Designing a minibinder against a Methylobacterium HPt domain-containing protein

Target, an HPt domain-containing protein from Methylobacterium: MVQDAPDRPAPPVYDSRTLEELEGIFGRTRLMDLLDRLKTEIGERLQAPVAERAALGQDAHTLLSVSGSLGFLDLSSRCSEVERACLQGADLTAPLAAARKSAATAVAAIRALQDRT

Starting binder: EEEFFAEFAKEVKKNSKVKEALEALLELVEYPEEKGSSISADDVIKYLKENLDDDEYSFVADLIKRRAFDNNSNGLDADDLLMIAAQFMYAARQ

Modelled complex:
Amino acid sequence: MVQDAPDRPAPPVYDSRTLEELEGIFGRTRLMDLLDRLKTEIGERLQAPVAERAALGQDAHTLLSVSGSLGFLDLSSRCSEVERACLQGADLTAPLAAARKSAATAVAAIRALQDRT
Amino acid sequence: EEEFFAEFAKEVKKNSKVKEALEALLELVEYPEEKGSSISADDVIKYLKENLDDDEYSFVADLIKRRAFDNNSNGLDADDLLMIAAQFMYAARQ
């Protein structure tokens, strides 16, 4: 097959080049600590039940920055959509579900990365 | 001065203030790692001001203040400081 499917391939869960760069600068131990911290922040800021829109918006803002910085660009993008919906008073159902799905995938990928130590 | 992260200089354009800020921040990571404790946002900011010329650190200061606020002003542990360093590197590449 010379040409692929009609849709673009799904974005990667994480950017391996970003993680390799961070490992080179911080060392593996510190990088693994950062990935642990991202899992914790996902749980506390995104997977927990929504108490208030404003709080979720602030948490989504933090997560988009943290996840982007670690190369989890799909999760970062979905958190940006959650923040925007919070700020605009829009329906949260779809953006929150998409962010939580991306987050579950990210957590699984983090566990796999940590198991390769 | 402390050792600094020569590898970071390869990834960020050679802006001396960005390099100095990252170096200073990563030096601070070692304190809570070794002591098993946290450091106040005010002390982090004071340290950065003493080791940097001026205005180009406002972004780092903002990251520090935001994370301290999220921690209910309980201070910043090693993981907080390391995350701030990663966020700073990401922003510097943008």

All structures and outcomes here were computed predictions, and nothing was measured in a laboratory.

1. The first trial made the binder mutations Leu82→Asp and Arg93→Gln, both in helix 4. Leu82 had rested against the target's Phe26, Arg30 and Leu34, and Arg93 had formed a salt bridge with its Glu21. The variant scored far below the starting design, which remained the running best. It could not be placed reliably on the target, perhaps because burying a carboxylate among nonpolar groups is costly.

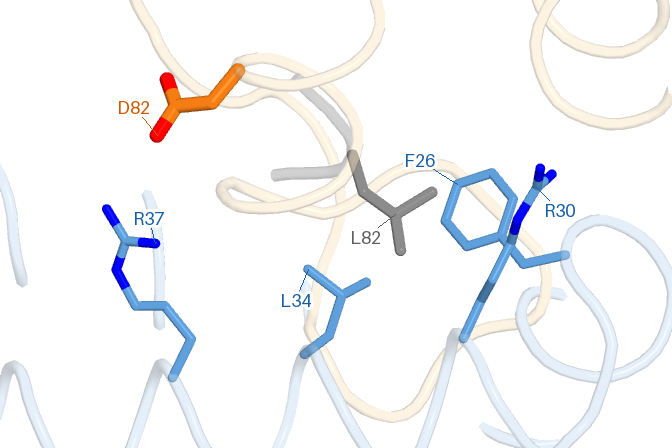
Leu82→Asp, with the old side chain in gray, the new one in orange, and target residues Phe26, Arg30, Leu34 and Arg37 in blue. The close-ups each come from a single predicted structure, whose polar contacts are dashed; the description keeps to bonds found in a majority of the models.

2. Glu11→Arg in helix 1 was paired with Met83→Trp in helix 4. Glu11 had lain near the like-charged target Glu21, while Met83 had nestled among target Leu34, Arg37, Val66 and Leu70. Predicted affinity was much lower than for the running best. No dependable binding mode emerged, possibly because a rigid indole could not fit where flexible methionine had.

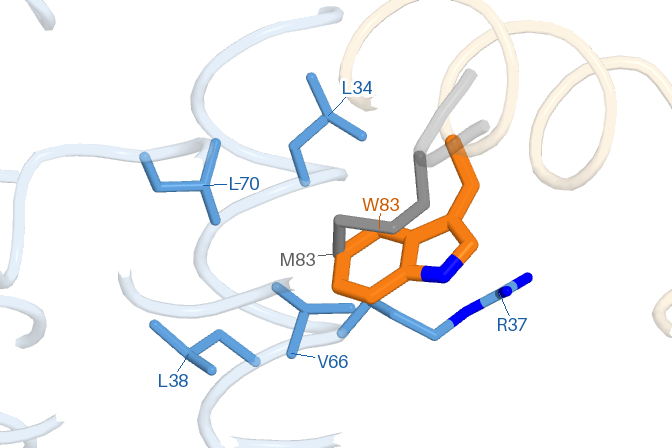
Met83→Trp among target Leu34, Arg37, Val66 and Leu70.

3. Glu11→Ile and Val29→Glu changed two helix 1 residues, the first near target Glu21 and the second just grazing target Arg30. The modelled interface deteriorated sharply. Neither new residue held a lasting contact, and binder Met83 and Met89 lost target Leu70 and Phe26, respectively. The local contacts do not readily explain so large a drop.

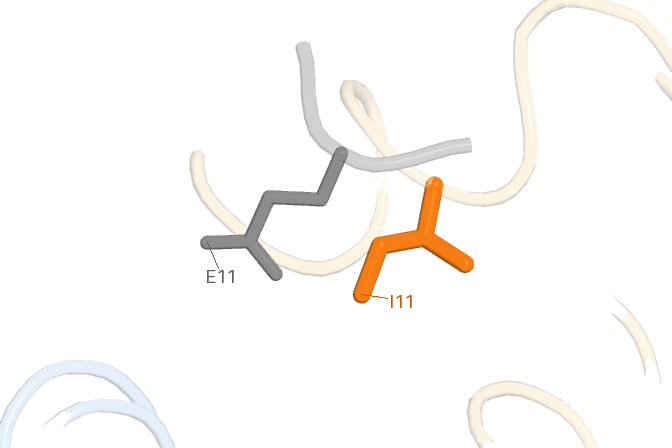
Glu11→Ile, with no target residue near enough to draw.

4. This trial combined Phe5→Met in helix 1 with Asp70→Ala in helix 3. Phe5 had brushed target Ile25, and Asp70 had formed a salt bridge with target Arg45. The variant was predicted to bind better and became the running best, carrying both mutations forward. Met5 made no persistent contact, but Ala70 lay against target Thr62 and hydrogen-bonded to Arg45 through its backbone. Binder Phe69 and Asp79 gained packing with target Gln58 and Asp33, respectively, while Met89 lost target Phe26. A small side chain may have let helix 3 settle closer, though neither mutation was tested alone.

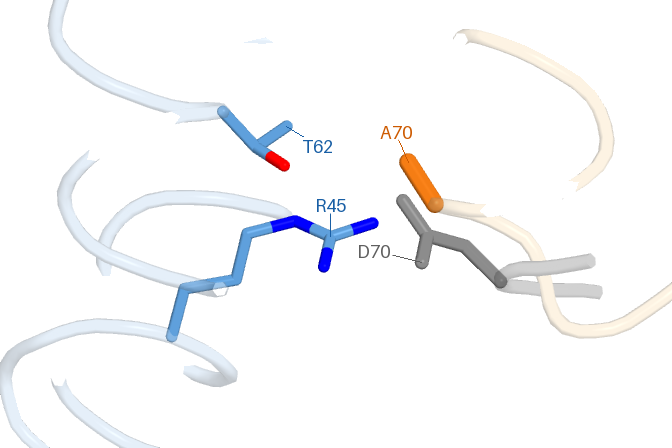
Asp70→Ala beside target Arg45 and Thr62.

5. Asp79→His and Leu82→Val came next. Asp79 had touched target Asp33 and Arg37, and Leu82 target Phe26, Arg30 and Leu34. The pair scored far below the running best, leaving the binder's placement uncertain. Valine may have been too short to fill leucine's space, or histidine may have fitted poorly.

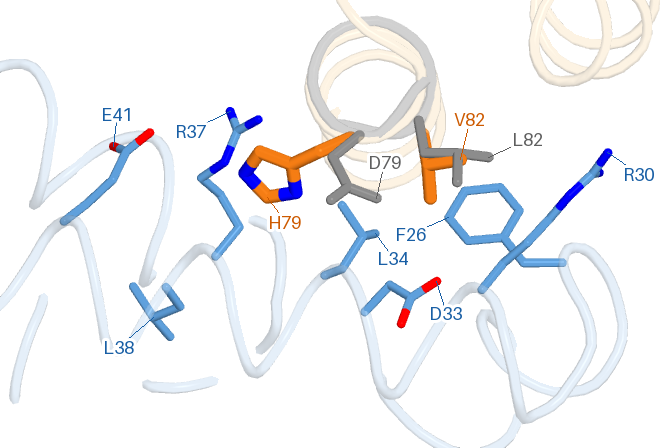
Leu82→Val and Asp79→His facing target Phe26, Arg30, Asp33, Leu34 and Arg37.

6. Glu33→Gln in the binder's helix 1 and Arg93→His in helix 4 replaced residues that had formed salt bridges with target Arg30 and Glu21, respectively. This design was predicted to bind more weakly. His93 hydrogen-bonded to Glu21, but Gln33 found no stable partner, and binder Asp79 stopped packing against target Asp33. Giving up the charge pairs, or just one of them, was a plausible cause.

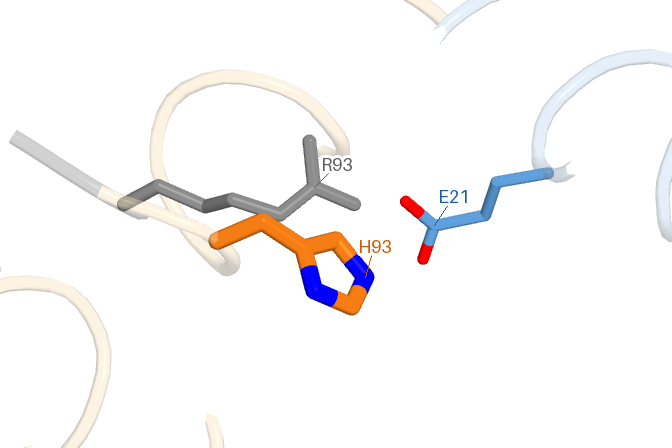
Arg93→His next to target Glu21.

7. Leu82→Asp was tried with Met89→Leu in helix 4. Leu82 had occupied the target patch of Phe26, Arg30 and Leu34, while Met89 had covered target Glu21, Leu22 and Ile25. Predicted affinity was far lower. The complex was too uncertain to assign contacts, but the mutation shared with trial 1 cast suspicion on Asp82.

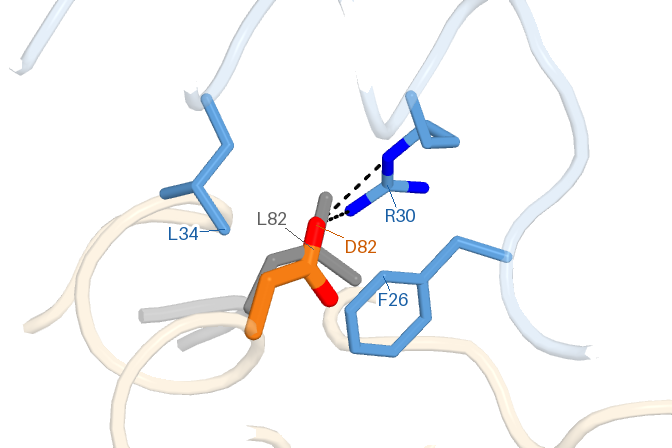
Leu82→Asp with target Phe26, Arg30 and Leu34.

8. Asp62→Ser, at a helix 3 position with no regular target contact, accompanied Leu82→Asp at the same Phe26 patch. The variant was predicted to bind much worse and had no convincing docked arrangement. Since Asp62 had no evident interface role, losing the leucine's nonpolar packing was the likelier cause.

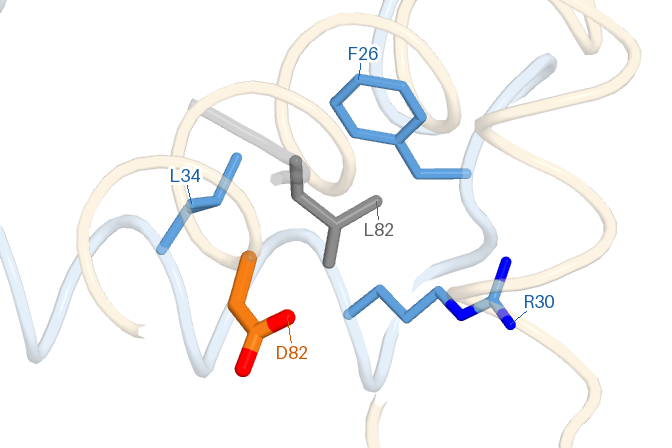
Target Phe26, Arg30 and Leu34 around the binder's Leu82→Asp mutation.

9. Phe69→Leu and Ala70→Glu altered neighbours in helix 3. Phe69 had leaned on target Gln58, and Ala70 had engaged target Thr62 and Arg45. The modelled interface deteriorated. Glu70 formed a salt bridge with Arg45 in place of alanine's contacts, Leu69 did not hold Gln58, and binder Asp79 and Met89 lost packing with target Asp33 and Glu21. As in trial 4, a close fit here seemed to matter more than a charge pair.

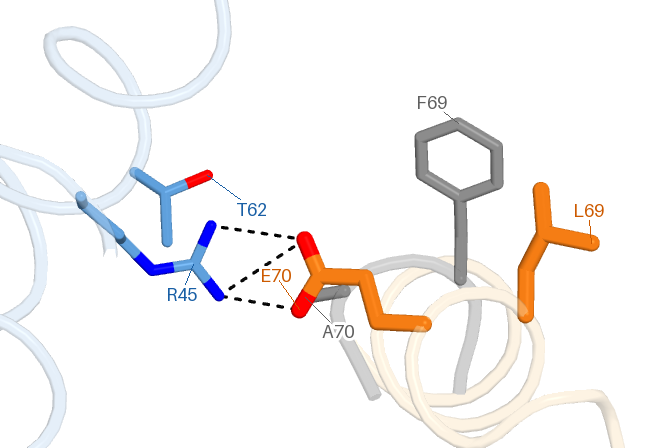
Ala70→Glu and Phe69→Leu with target Arg45 and Thr62.

10. Met83→Leu was combined with Gln87→Met in helix 4. Met83 had contacted target Leu34, Arg37 and Val66, while Gln87 had hydrogen-bonded to target Ser65 and touched Ser69. The design scored well below the running best, with no trustworthy orientation. Branched leucine may have lacked the necessary reach, and methionine could not reproduce glutamine's hydrogen bonding; either could have been responsible.

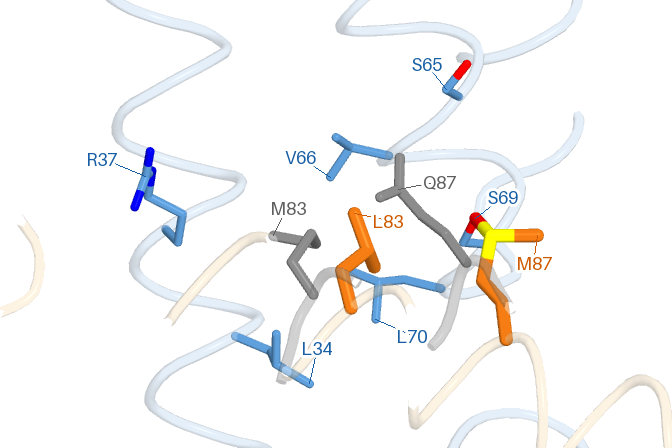
Met83→Leu and Gln87→Met opposite target Leu34, Arg37, Ser65, Val66 and Ser69.

11. In helix 3, Arg66→Met replaced a residue that had only skimmed target His61, and Ala70→Arg replaced the one fitted against target Thr62 and Arg45. Much weaker binding was predicted, and the new contacts could not be established. A long, positive side chain at position 70 may have crowded the site and repelled Arg45.

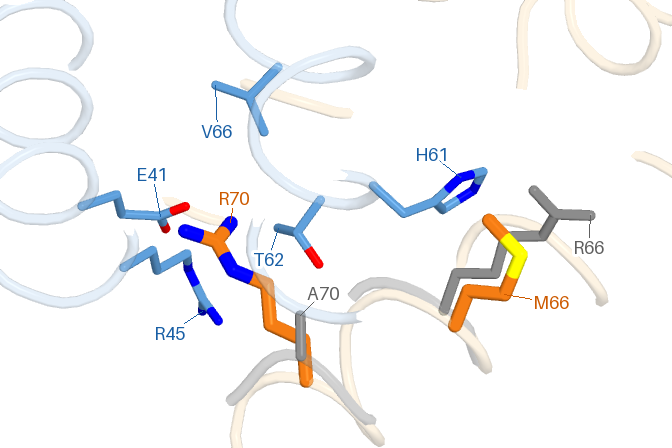
Ala70→Arg and Arg66→Met near target Glu41, Arg45, His61 and Thr62.

12. Asp80→Gln and Tyr90→Ser both fell in helix 4. Asp80 had formed a salt bridge with target Arg37, and Tyr90 had lain over target Gly68 and Ser69. The modelled interface deteriorated greatly, and no reliable complex was found. Glycine leaves room for a broad ring that serine cannot fill, so lost packing may have contributed, as may the lost charge.

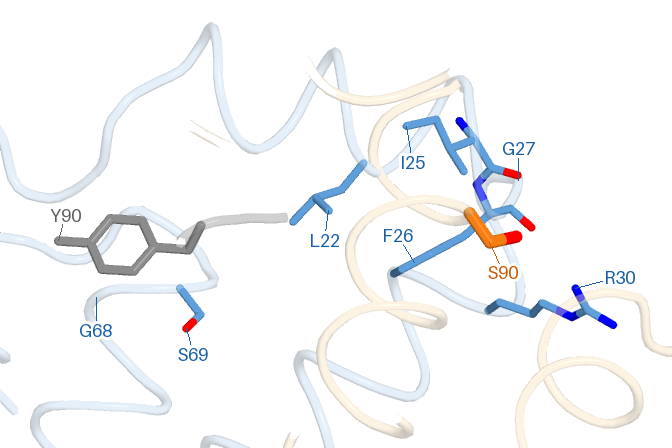
Tyr90→Ser with target residues including Phe26, Gly68 and Ser69.

13. Asp79→Val was made together with Arg93→Gln. Asp79 had pressed against target Arg37 and the like-charged Asp33, while Arg93 had paired with target Glu21. The variant scored above the running best and replaced it, so both mutations were kept. Val79 touched target Leu34 as well as Asp33 and Arg37, and Gln93 hydrogen-bonded to Glu21. Valine probably relieved repulsion and extended the nonpolar contact, although its effect was not separated from glutamine's.

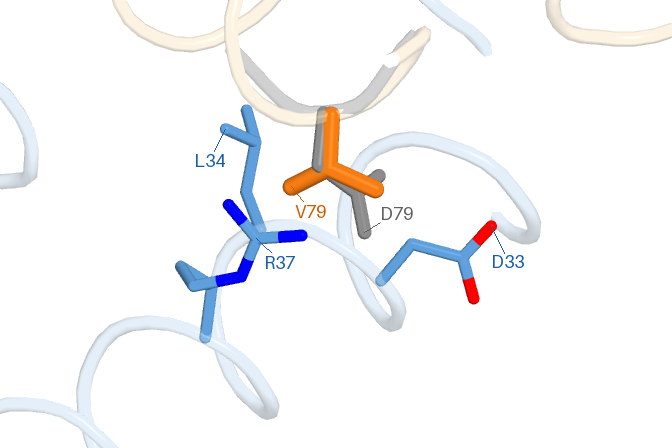
Asp79→Val beside target Asp33, Leu34 and Arg37.

14. Leu82→Asp and Met83→Leu changed adjacent residues that had together covered target Phe26, Arg30, Leu34, Arg37 and Val66. Predicted affinity was much lower than for the new running best. Asp82 stayed against Phe26 and Leu34 and formed a salt bridge with Arg30, while binder Glu33 lost its own bridge to that arginine. Leu83 kept Leu34 and Val66 but not Arg37, and binder Phe69 and Met89 lost target Gln58 and Glu21. The new charge pair apparently could not offset poorer packing.

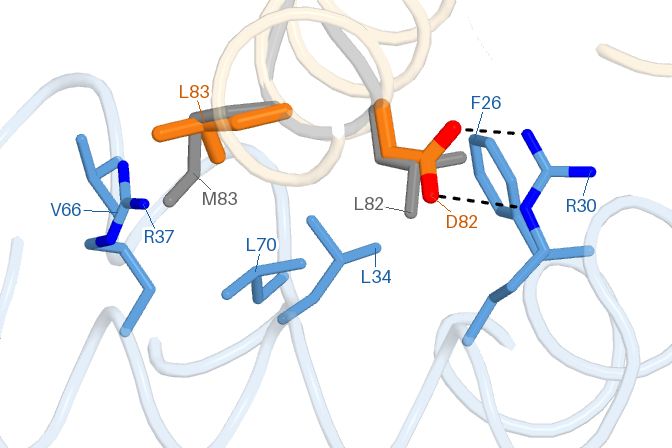
Met83→Leu and Leu82→Asp with target Phe26, Arg30, Leu34, Arg37 and Val66.

15. Leu82→Asp was paired with Ala85→Val, at two helix 4 positions that had both touched target Phe26. The variant was predicted to bind worse. Both new residues still met Phe26, but binder Ala86 no longer did, and Asp82 again took over binder Glu33's salt bridge to target Arg30. Valine's extra nonpolar surface might explain why the loss was milder than in the other Asp82 variants.

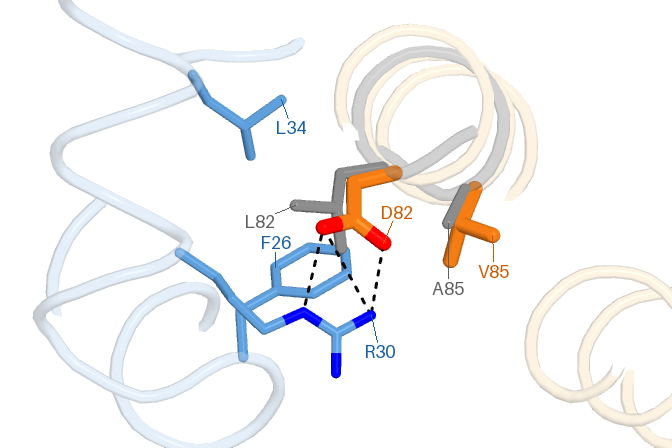
Leu82→Asp and Ala85→Val facing target Phe26, Arg30 and Leu34.

16. Lys65→Glu in the binder's helix 3 accompanied Gln87→Ala. Lys65 had made no sustained target contact, whereas Gln87 had hydrogen-bonded to target Ser65. The design scored far below the running best and could not be positioned with confidence. Losing that hydrogen bond would also fit trial 10, though the charge reversal may have contributed.

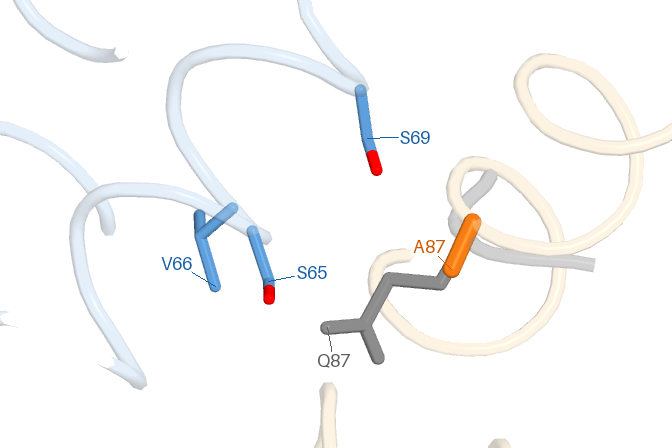
Gln87→Ala near target Ser65, Val66 and Ser69.

The best design overall came from trial 13. It carried Phe5→Met, Asp70→Ala, Asp79→Val and Arg93→Gln, and was predicted to bind far better than the start, with a confidently modelled interface.

Final binder: EEEFMAEFAKEVKKNSKVKEALEALLELVEYPEEKGSSISADDVIKYLKENLDDDEYSFVADLIKRRAFANNSNGLDAVDLLMIAAQFMYAAQQ

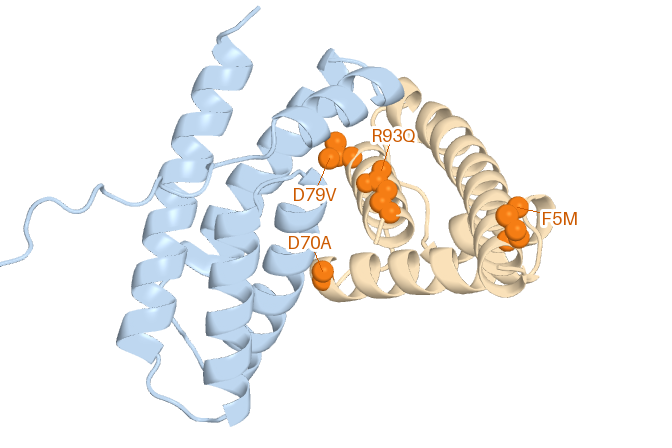
The final complex, with the target in pale blue, the binder in pale orange and side chains that differ from the start as orange spheres.

The predictions favored an interface carried by the binder's helix 4, although paired mutations leave each position's role an inference. Its nonpolar centre was Val79, Leu82 and flexible Met83 around target Leu34, with Leu82, Ala85 and Ala86 against target Phe26. Further along, the favored designs kept Met89 on target Leu22 and Ile25, a hydrogen-bonding Gln87 at target Ser65, and an aromatic Tyr90 over target Gly68 and Ser69. They also kept acidic side chains facing target arginines: Glu33 at Arg30, and Asp77 and Asp80 at Arg37. Neutral Gln93 sufficed opposite target Glu21. In helix 3, the predictions favored aromatic Phe69 on target Gln58 and small Ala70 against target Thr62.

They argued against aspartate or a shorter side chain at binder position 82, bulky or branched replacements at 83, large or charged residues at 70, an acid at 79, and removing the amide at 87 or the ring at 90. Salt bridges gained at the expense of close packing did not raise predicted affinity.